# Nanobody mutations against a SUKH-4 family immunity protein

A helical tryptophan near the end of the target chain was the bulkiest residue of the site examined here. The target was a SUKH-4 family immunity protein from Streptomycetaceae, possibly a single domain of it, and the binder was a nanobody (VHH). All structures and outcomes below were computed, and no affinity was measured. Numbering runs sequentially along each chain rather than following an antibody scheme.

Target sequence: MIAVQREGQESGSLWAVHPRTGSGRFVNSSLSAYLRSLLLVAEARPAMVGLDPLAAGTAVAGLQEALVAVDPAVFRSESAWWSVLVEQLWHGLL

Starting nanobody: QVQLVESGGGLVQAGGSLRLSCAASGFTVSRAAMHWYRQAPGKEREWVAAIFPATGGMHYADSVKGRFTISRDNAKNTVYLQMNSLKPEDTAVYYCNVYGLTDDYRPFHYWGQGTQVTVSS

In silico complex, binder last:
């Protein structure tokens, strides 16, 4: 479940919260950053189909740059939501 | 085969400057997404800056924007982090990090060993 943090210095940020454990992973600095990030991935994924490994690697690097341009906090830690997603995309290319 | 060696850390007074280096071997830095992270005592590693392949687009965490500059020297296969106006809260071990492809086009994600930066008040 994705939830908005309402108080503190990170108010307005989105977290992915595990429904059974309550543990959270940072997603984005705001809901608008999250929605823009989803659109970036949705636009990029079809273009990655069938690319040779070098071109696919270039596409994932371009996606990383686009995500961080939308939200500089997007990869703020190794466990961040988009850090895990990019790691999965990176290793799945080959 | 892939190696990242950070250097340039040390003790500096608040307001001072340091230049960190990340010397790479086993891949070409201009074709990889190169990141700097840092880890303060008792905290998770946090992202600081990145330089991306092709265009050389440079991006920064809000906490360092305007004070830190990432760059790369393709001839030396090295990425730099110029840190100006240092604050005690910048005290951390600084790591370089790469998303890249090996010579046989396998993706890899690798961390350097880190270099200590200590900023005294």
């Amino acid at each position: 479940m994705i939830a908005v943090q309402r108080e503190g210095q990170e108010s307005g940020s989105l977290w992915a919260v595990h429904p059974r454990t309550g543990s959270g992973r940072f997603v984005n600095s705001s809901l608008s950053a999250y929605l823009r990030s989803l659109l970036l991935v949705a636009e990029a994924r079809p273009a990655m189909v069938g690319l040779d490994p070098l071109a696919a690697g270039t596409a994932v690097a371009g996606l990383q740059e686009a995500l961080v341009a939308v939200d500089p906090a997007v990869f703020r830690s190794e466990s961040a939501w988009w850090s895990v997603l990019v790691e999965q995309l990176w290793h799945g290319l080959l | 085969q892939v190696q990242l060696v950070e250097s340039g850390g040390g003790l500096v007074q608040a307001g001072g400057s340091l230049r960190l280096s990340c010397a790479a071997s086993g891949f070409t830095v201009s074709r990889a997404a190169m990141h700097w992270y840092r880890q303060a005592p008792g905290k998770e590693r946090e992202w600081v800056a990145a330089i991306f392949p092709a265009t050389g687009g440079m991006h920064y965490a809000d906490s360092v924007k305007g004070r830190f500059t990432i760059s790369r020297d393709n001839a030396k296969n090295t990425v730099y982090l110029q840190m100006n106006s240092l604050k005690p809260e910048d005290t951390a071990v600084y790591y370089c990090n790469v998303y890249g492809l090996t010579d046989d086009y396998r993706p890899f994600h690798y961390w350097g060993q880190g270099t200590q930066v200590t900023v005294s008040s």

In the starting model, the nanobody's CDR3 lay against the target's Trp90, with binder Tyr99 and Pro107 packed on it. CDR2 covered the target helix from Ala61 to Ala69, where CDR1 His35 also hydrogen-bonded to Gln64. Framework residues, including Trp47, met the target loop around Phe75 and Arg76. Each variant was made from, and compared with, the best design up to that point, called the working design.

## T55P, Y99N, G100Y and H109A

Together, T55P, Y99N, G100Y and H109A were predicted to weaken binding. Binder Tyr99 had spanned the target's Gln64, Val86 and Trp90, whereas the shorter Asn reached only Trp90. Tyr100 lacked the backbone hydrogen bond that Gly100 had made to Trp90, Ala109 could not reproduce the His109 bond to target Glu87, and Pro55 made no steady contact. This loosening of CDR3 probably outweighed new packing on target Ala61 and Glu78, although no single mutation could be blamed.

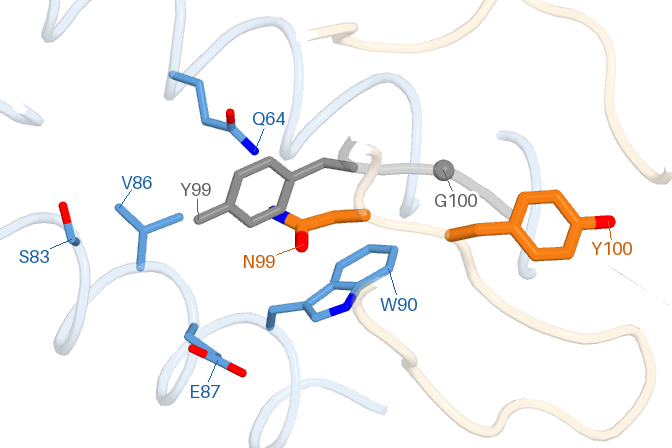
Y99N and G100Y near target Gln64, Val86 and Trp90, with old side chains in gray, new ones in orange and target residues in blue. Throughout, dashed lines are the polar contacts of just the one model drawn; the text goes by what most predictions agree on, which may be fewer bonds.

## P53N

P53N in CDR2 was predicted to be neutral and was not adopted. The binder's proline had rested on target Ala61. Asn53 found no lasting partner, and neighbouring Phe52 lost its contact with target Val68. The proline's packing on the small alanine therefore appeared dispensable.

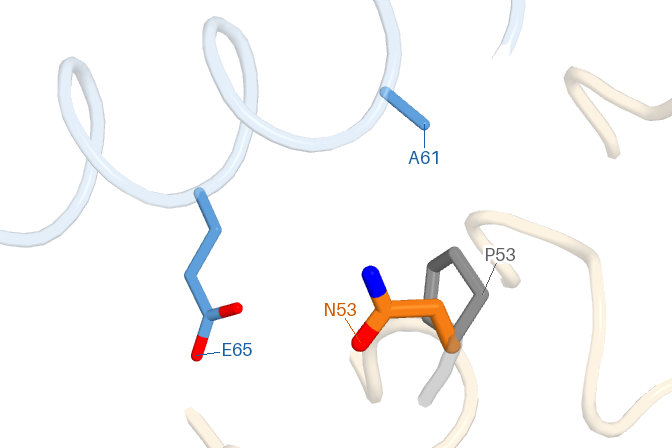
P53N beside target Ala61 and Glu65.

## G57N and F108V

The pair G57N and F108V scored below the working design. Binder Gly57 had only grazed target Glu65, while Asn57 packed and hydrogen-bonded there. Val108 preserved the backbone bond that Phe108 had made to target Trp90, but binder Phe52 slipped off Val68. The added hydrogen bond was evidently not enough. Removing the ring at 108 or the flexible glycine at 57 may have cost more, but the two were not separated.

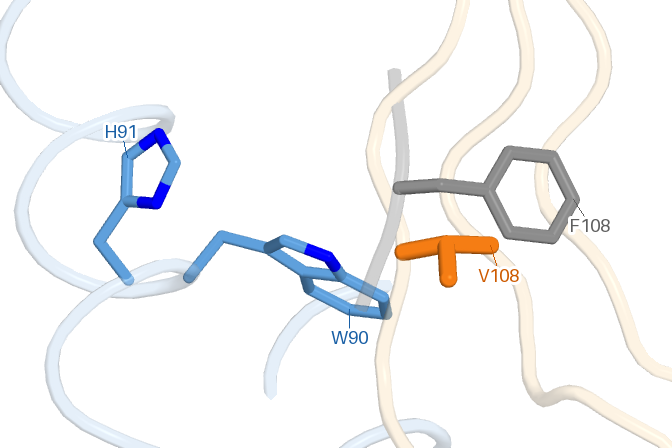
F108V beside target Trp90 and His91.

## F52S

F52S produced a large predicted loss. The CDR2 phenylalanine had lain across the target's Gln64, Glu65 and Val68, and with serine the nanobody could no longer be placed reliably. An aromatic face can cover both a valine and the nonpolar stems of glutamine and glutamate. Serine was probably too small and polar to do either.

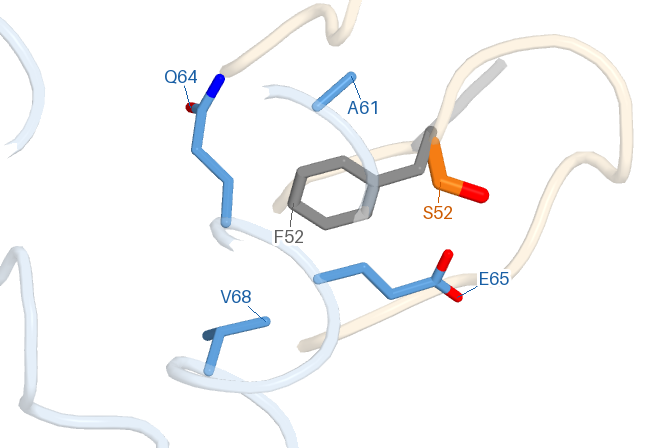
F52S laid onto the earlier design's pose, with target Ala61, Gln64, Glu65 and Val68.

## P53K, Y99K, G100D and P107N

Combining P53K, Y99K, G100D and P107N put the variant far behind in the prediction. No trustworthy binding mode emerged, so new contacts could not be assessed. Binder Pro53 had touched target Ala61, and the other three residues had all engaged Trp90. Surrounding a largely nonpolar indole with charged and polar groups was a plausible cause, though the individual effects were unresolved.

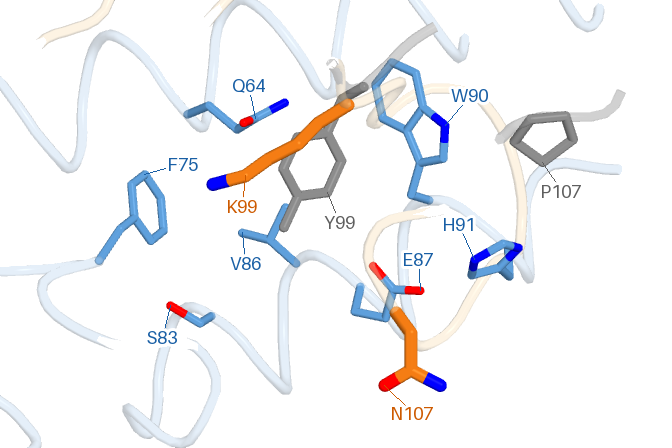
Y99K and P107N laid onto the earlier design's pose, near target Gln64, Val86, Trp90 and His91.

## Y99D

On its own, Y99D was predicted to be strongly deleterious. Asp99 hydrogen-bonded to target Gln64 and still touched Trp90, but gave up the tyrosine's packing on Gln64 and Val86. The binder also lost the hydrogen bonds from His35 to Gln64 and from the Phe108 backbone to Trp90. A short carboxylate seemed a poor substitute for a ring that bridged two target helices.

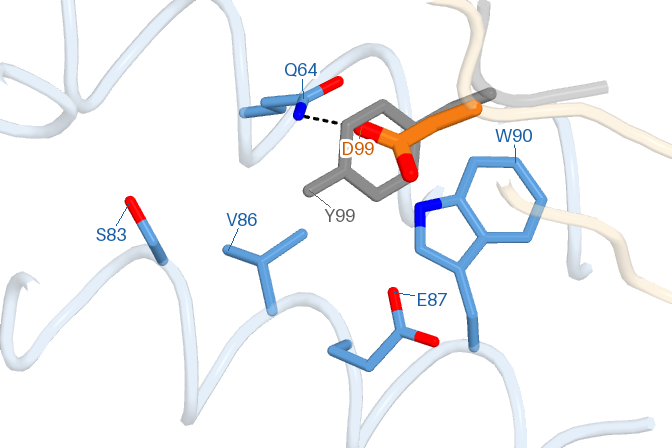
Y99D among target Gln64, Ser83, Val86, Glu87 and Trp90.

## G100A

G100A was predicted to strengthen binding, and this variant became the working design. The contacts did not explain the gain: Ala100 only brushed target Trp90, where the glycine backbone had formed a hydrogen bond, and binder Tyr105 left target Leu54. Alanine restricts backbone motion more than glycine does, so it may have steadied CDR3 while adding little bulk.

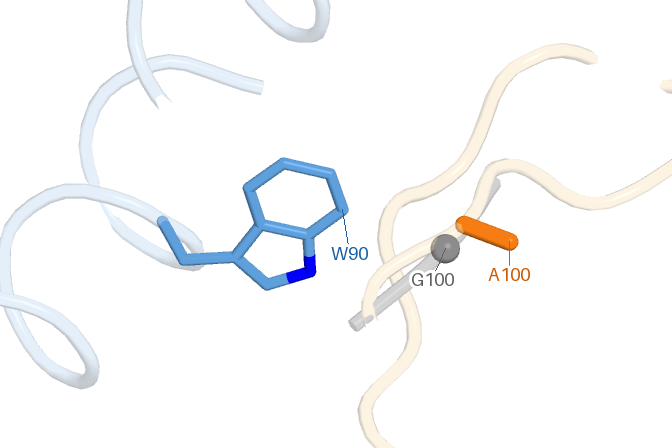
G100A next to target Trp90.

## H109S

With H109S, the design scored below its Ala100 parent and was set aside. The CDR3 histidine had both hydrogen-bonded to and packed against target Glu87. Serine retained the bond but not the packing, suggesting that the imidazole's shape mattered in addition to its ability to bond with the carboxylate.

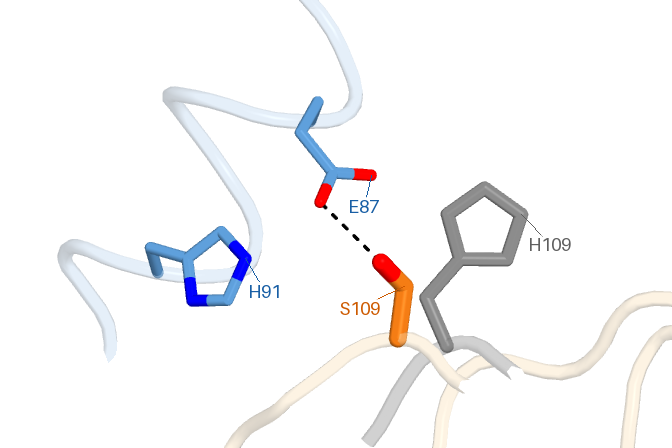
H109S near target Glu87 and His91.

## F52Y, P53G, A100L and Y105G

The set F52Y, P53G, A100L and Y105G was predicted to weaken binding severely. The model gave no dependable placement to compare with the earlier contacts of binder Phe52 on the Gln64–Val68 stretch, Pro53 on Ala61, and Tyr105 on the target's own Pro53. The glycines may have loosened both loops, and leucine may have crowded the space beside target Trp90. Whether tyrosine alone would be tolerated at 52 remained unknown.

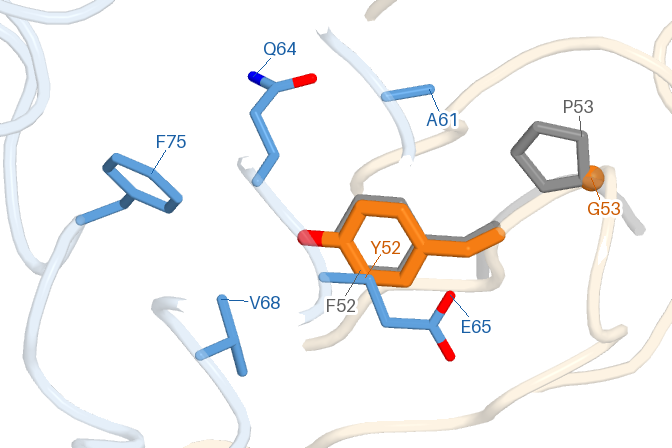
F52Y and P53G with target Ala61, Gln64, Glu65, Val68 and Phe75.

## F108R

A large predicted loss followed F108R. Phe108 had bonded to target Trp90 through its backbone, whereas Arg108 held no steady contact. Binder Tyr99 gained a hydrogen bond to the Glu87 backbone but left Gln64 and Val86, and the His35 bond to Gln64 disappeared. These knock-on changes suggested that the phenyl ring supported the shape of CDR3, a role consistent with the earlier setback for the Val108 variant.

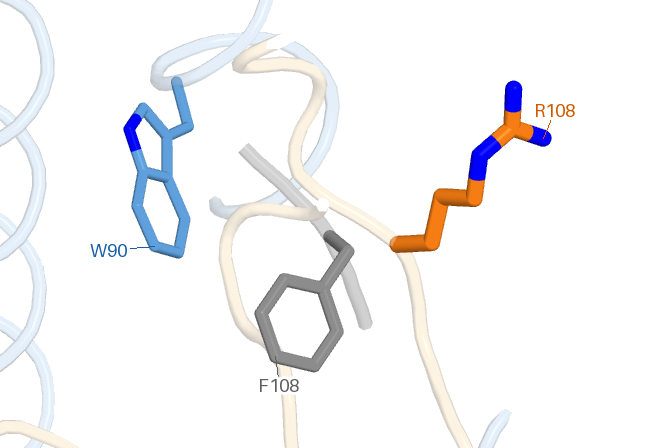
F108R beside target Trp90.

## Y99R

Y99R came out far behind the working design in the prediction. In that design, Tyr99 packed on target Gln64, Val86 and Trp90 and hydrogen-bonded to Glu87. Arginine kept only the Trp90 contact and formed no salt bridge with the nearby glutamate. The binder's Phe108 backbone bond was also lost, although Leu101 gained contact with target Gly57. With both charges now tested singly, the position appeared to prefer a broad, neutral ring.

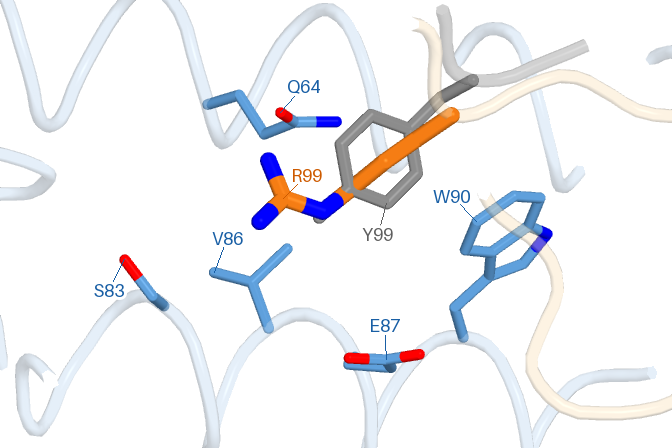
Y99R among target Gln64, Ser83, Val86, Glu87 and Trp90.

## H35S

The CDR1 mutation H35S was predicted to weaken binding markedly. Serine was apparently too short to replace the histidine's hydrogen bond to target Gln64. Binder Tyr99 also lost its packing on Gln64, and framework Glu44 let go of target Ser77 and Ser79. Contacts gained by binder Tyr37 and Tyr105 did not compensate. His35 may have held the glutamine where Tyr99 could lie against it.

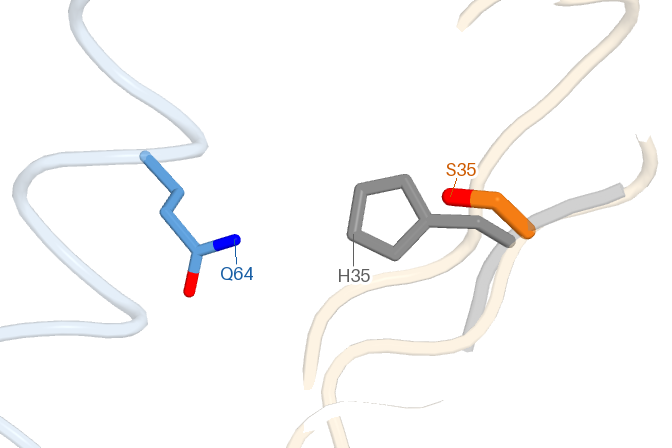
H35S opposite target Gln64.

## G56S and P107R

G56S with P107R gave a predicted gain, and both were carried into the working design. Binder Pro107 had packed on target Trp90, His91 and Leu94. Arg107 kept only Trp90 but added a hydrogen bond to its backbone, a reasonable fit for a long donor side chain near a helix end. Position 56 had no steady target contact before or after. However, adjacent Thr55 now packed and hydrogen-bonded to target Glu65, and binder Tyr105 regained Leu54. Either mutation could thus have contributed.

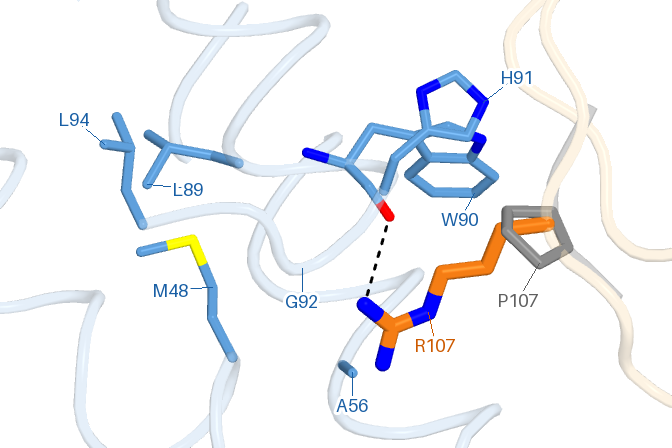
P107R with target residues including Leu89, Trp90, His91 and Leu94.

## Y105F

Y105F scored level with the working design and was not retained. The binder's tyrosine had covered target Pro53 and Leu54, while phenylalanine touched only Pro53. A salt bridge between framework Arg45 and target Glu78 also dropped out. The hydroxyl seemed unnecessary at this nonpolar patch.

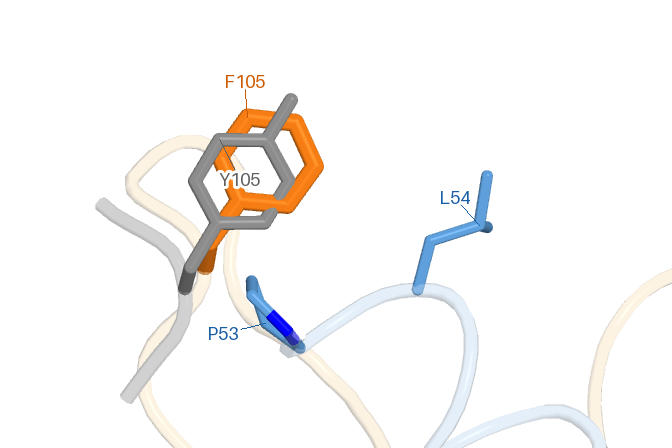
Y105F against target Pro53 and Leu54.

## F52H, P53Y, G57R and L101M

When F52H, P53Y, G57R and L101M were introduced together, the predicted effect was strongly deleterious. The complex became too uncertain for its contacts to be read. Three mutations fell in CDR2, making the ring at 52 more polar and adding bulk near target Ala61 and Glu65. The fourth replaced a leucine that had packed on target Leu54 and Trp90. Disruption at 52 would agree with F52S, but was not isolated here.

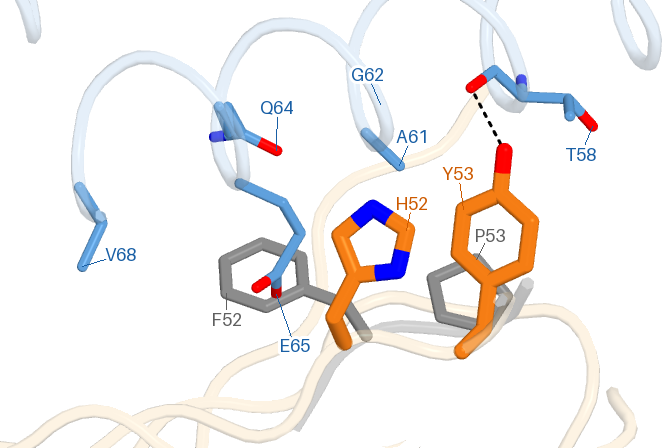
F52H and P53Y near target Ala61, Gln64, Glu65 and Val68.

## A100G, L101F, D103E and Y105F

The CDR3 mutations A100G, L101F, D103E and Y105F came out ahead in the prediction, and all four entered the working design. Phe101 kept the leucine's contacts with target Leu54 and Trp90 and extended to target Gly57, which binder Arg107 now also reached. A helical glycine leaves a shallow surface that a flat ring can cover. Phe105 packed on Leu54 but not target Pro53. Gly100, like the alanine, scarcely met Trp90, and neither acidic residue at 103 had a steady contact. Phe101 offered the most visible explanation, but it was never tested alone.

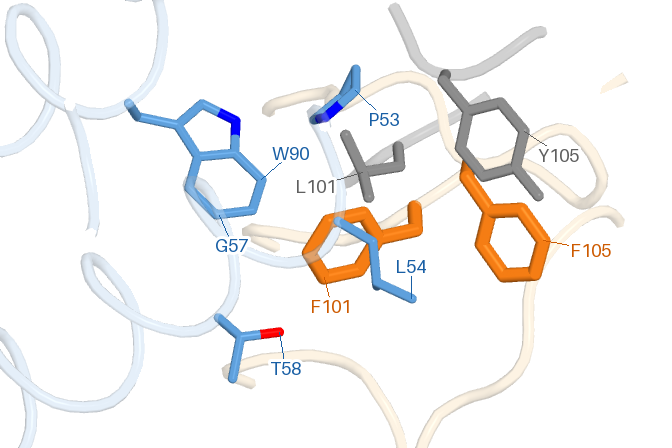
L101F and Y105F with target Pro53, Leu54, Gly57, Thr58 and Trp90.

## P53H and R107W

P53H plus R107W scored far below the working design. Binder Pro53 had packed on target Ala61, while Arg107 had lain on target Gly57 and Trp90 and bonded to the Trp90 backbone. After mutation, no binding orientation was well supported. A rigid indole at 107 may not have fitted where the flexible arginine had. Histidine at 53 could also have interfered, since only asparagine had been tested there singly.

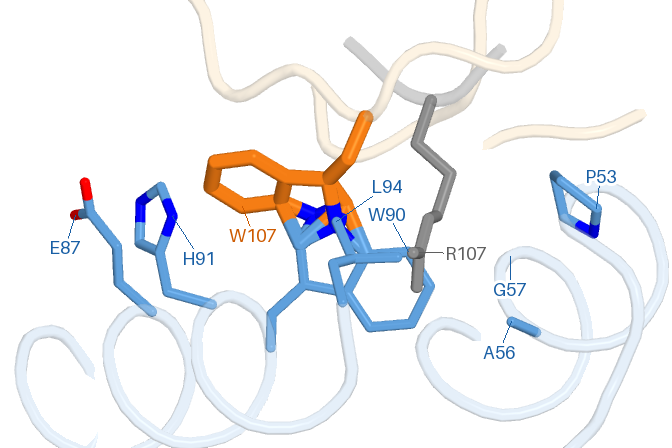
R107W near target Gly57, Trp90, His91 and Leu94.

## Y99I and H109W

Y99I and H109W together led to a large predicted loss. Ile99 packed on target Gln64 and bonded to it through the backbone, but no longer reached Val86 or Trp90. Trp109 preserved the histidine's interactions with Glu87 and added target Ser83. Binder Phe108 came to rest on Val86 and Glu87, while Phe101 left Trp90 and Phe52 left Val68. Hydrophobicity alone seemed insufficient at 99, although the larger residue at 109 may have shared responsibility.

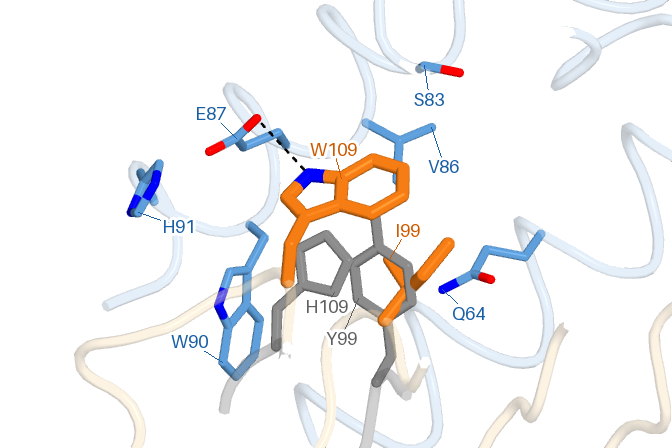
Y99I and H109W among target Gln64, Ser83, Val86, Glu87 and Trp90.

## G100I

G100I was predicted to weaken binding substantially, leaving the working design unchanged. Like glycine, isoleucine made only marginal contact with target Trp90. However, binder Tyr99 lost Gln64 and Val86, and His35 lost its bond to Gln64, while Phe101 and Phe105 gained contact with target Pro53. The branched side chain probably displaced CDR3. This fitted the wider pattern at 100, where alanine was accepted but every variant with a larger residue scored lower.

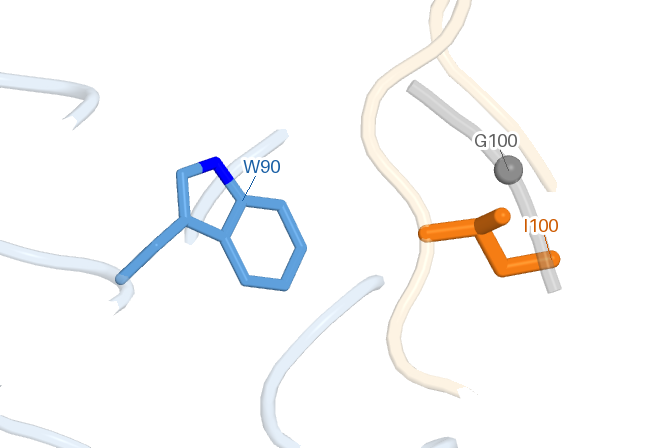
G100I next to target Trp90.

## Final design

The best design overall carried G56S, L101F, D103E, Y105F and P107R, with position 100 returned to glycine. It scored far above the starting nanobody, and its interface was predicted with confidence.

Final nanobody: QVQLVESGGGLVQAGGSLRLSCAASGFTVSRAAMHWYRQAPGKEREWVAAIFPATSGMHYADSVKGRFTISRDNAKNTVYLQMNSLKPEDTAVYYCNVYGFTEDFRRFHYWGQGTQVTVSS

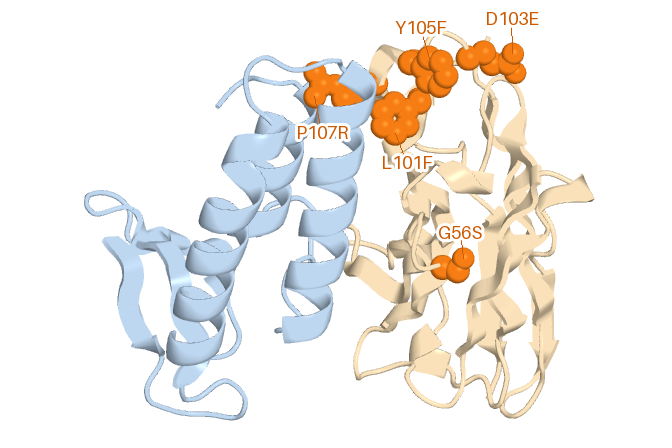
The final complex, with the target in pale blue, the nanobody in pale orange and side chains that differ from the start as orange spheres.

## What the predictions favored

The predictions favored an interface built around the target's Gln64 and Trp90. Binder position 99 needed a broad aromatic residue, tyrosine, spanning both and the intervening Val86. Histidine at 35 supplied a hydrogen bond to Gln64, and phenylalanine at 52 covered Gln64, Glu65 and Val68. Phenylalanine at 108 appeared to support CDR3, while histidine at 109 both packed and bonded with target Glu87. Position 100 was best kept to glycine or alanine.

Around this core, the best-scoring design placed phenylalanines at 101 and 105 on target Leu54, and arginine at 107 along Trp90. These were favored only as parts of combinations, and tyrosine did equally well at 105 in a direct comparison. Binder Thr55 and His59 hydrogen-bonded to target Glu65. Framework Glu44, Arg45, Trp47 and Trp111 met the target's Phe75–Ser79 loop, but were never mutated.

The predictions disfavored charge at 99 or 108, bulk at 100, and shortening to serine at 35, 52 or 109. New hydrogen bonds did not rescue variants that lost the central aromatic packing, so preserving that packing came before adding polar contacts.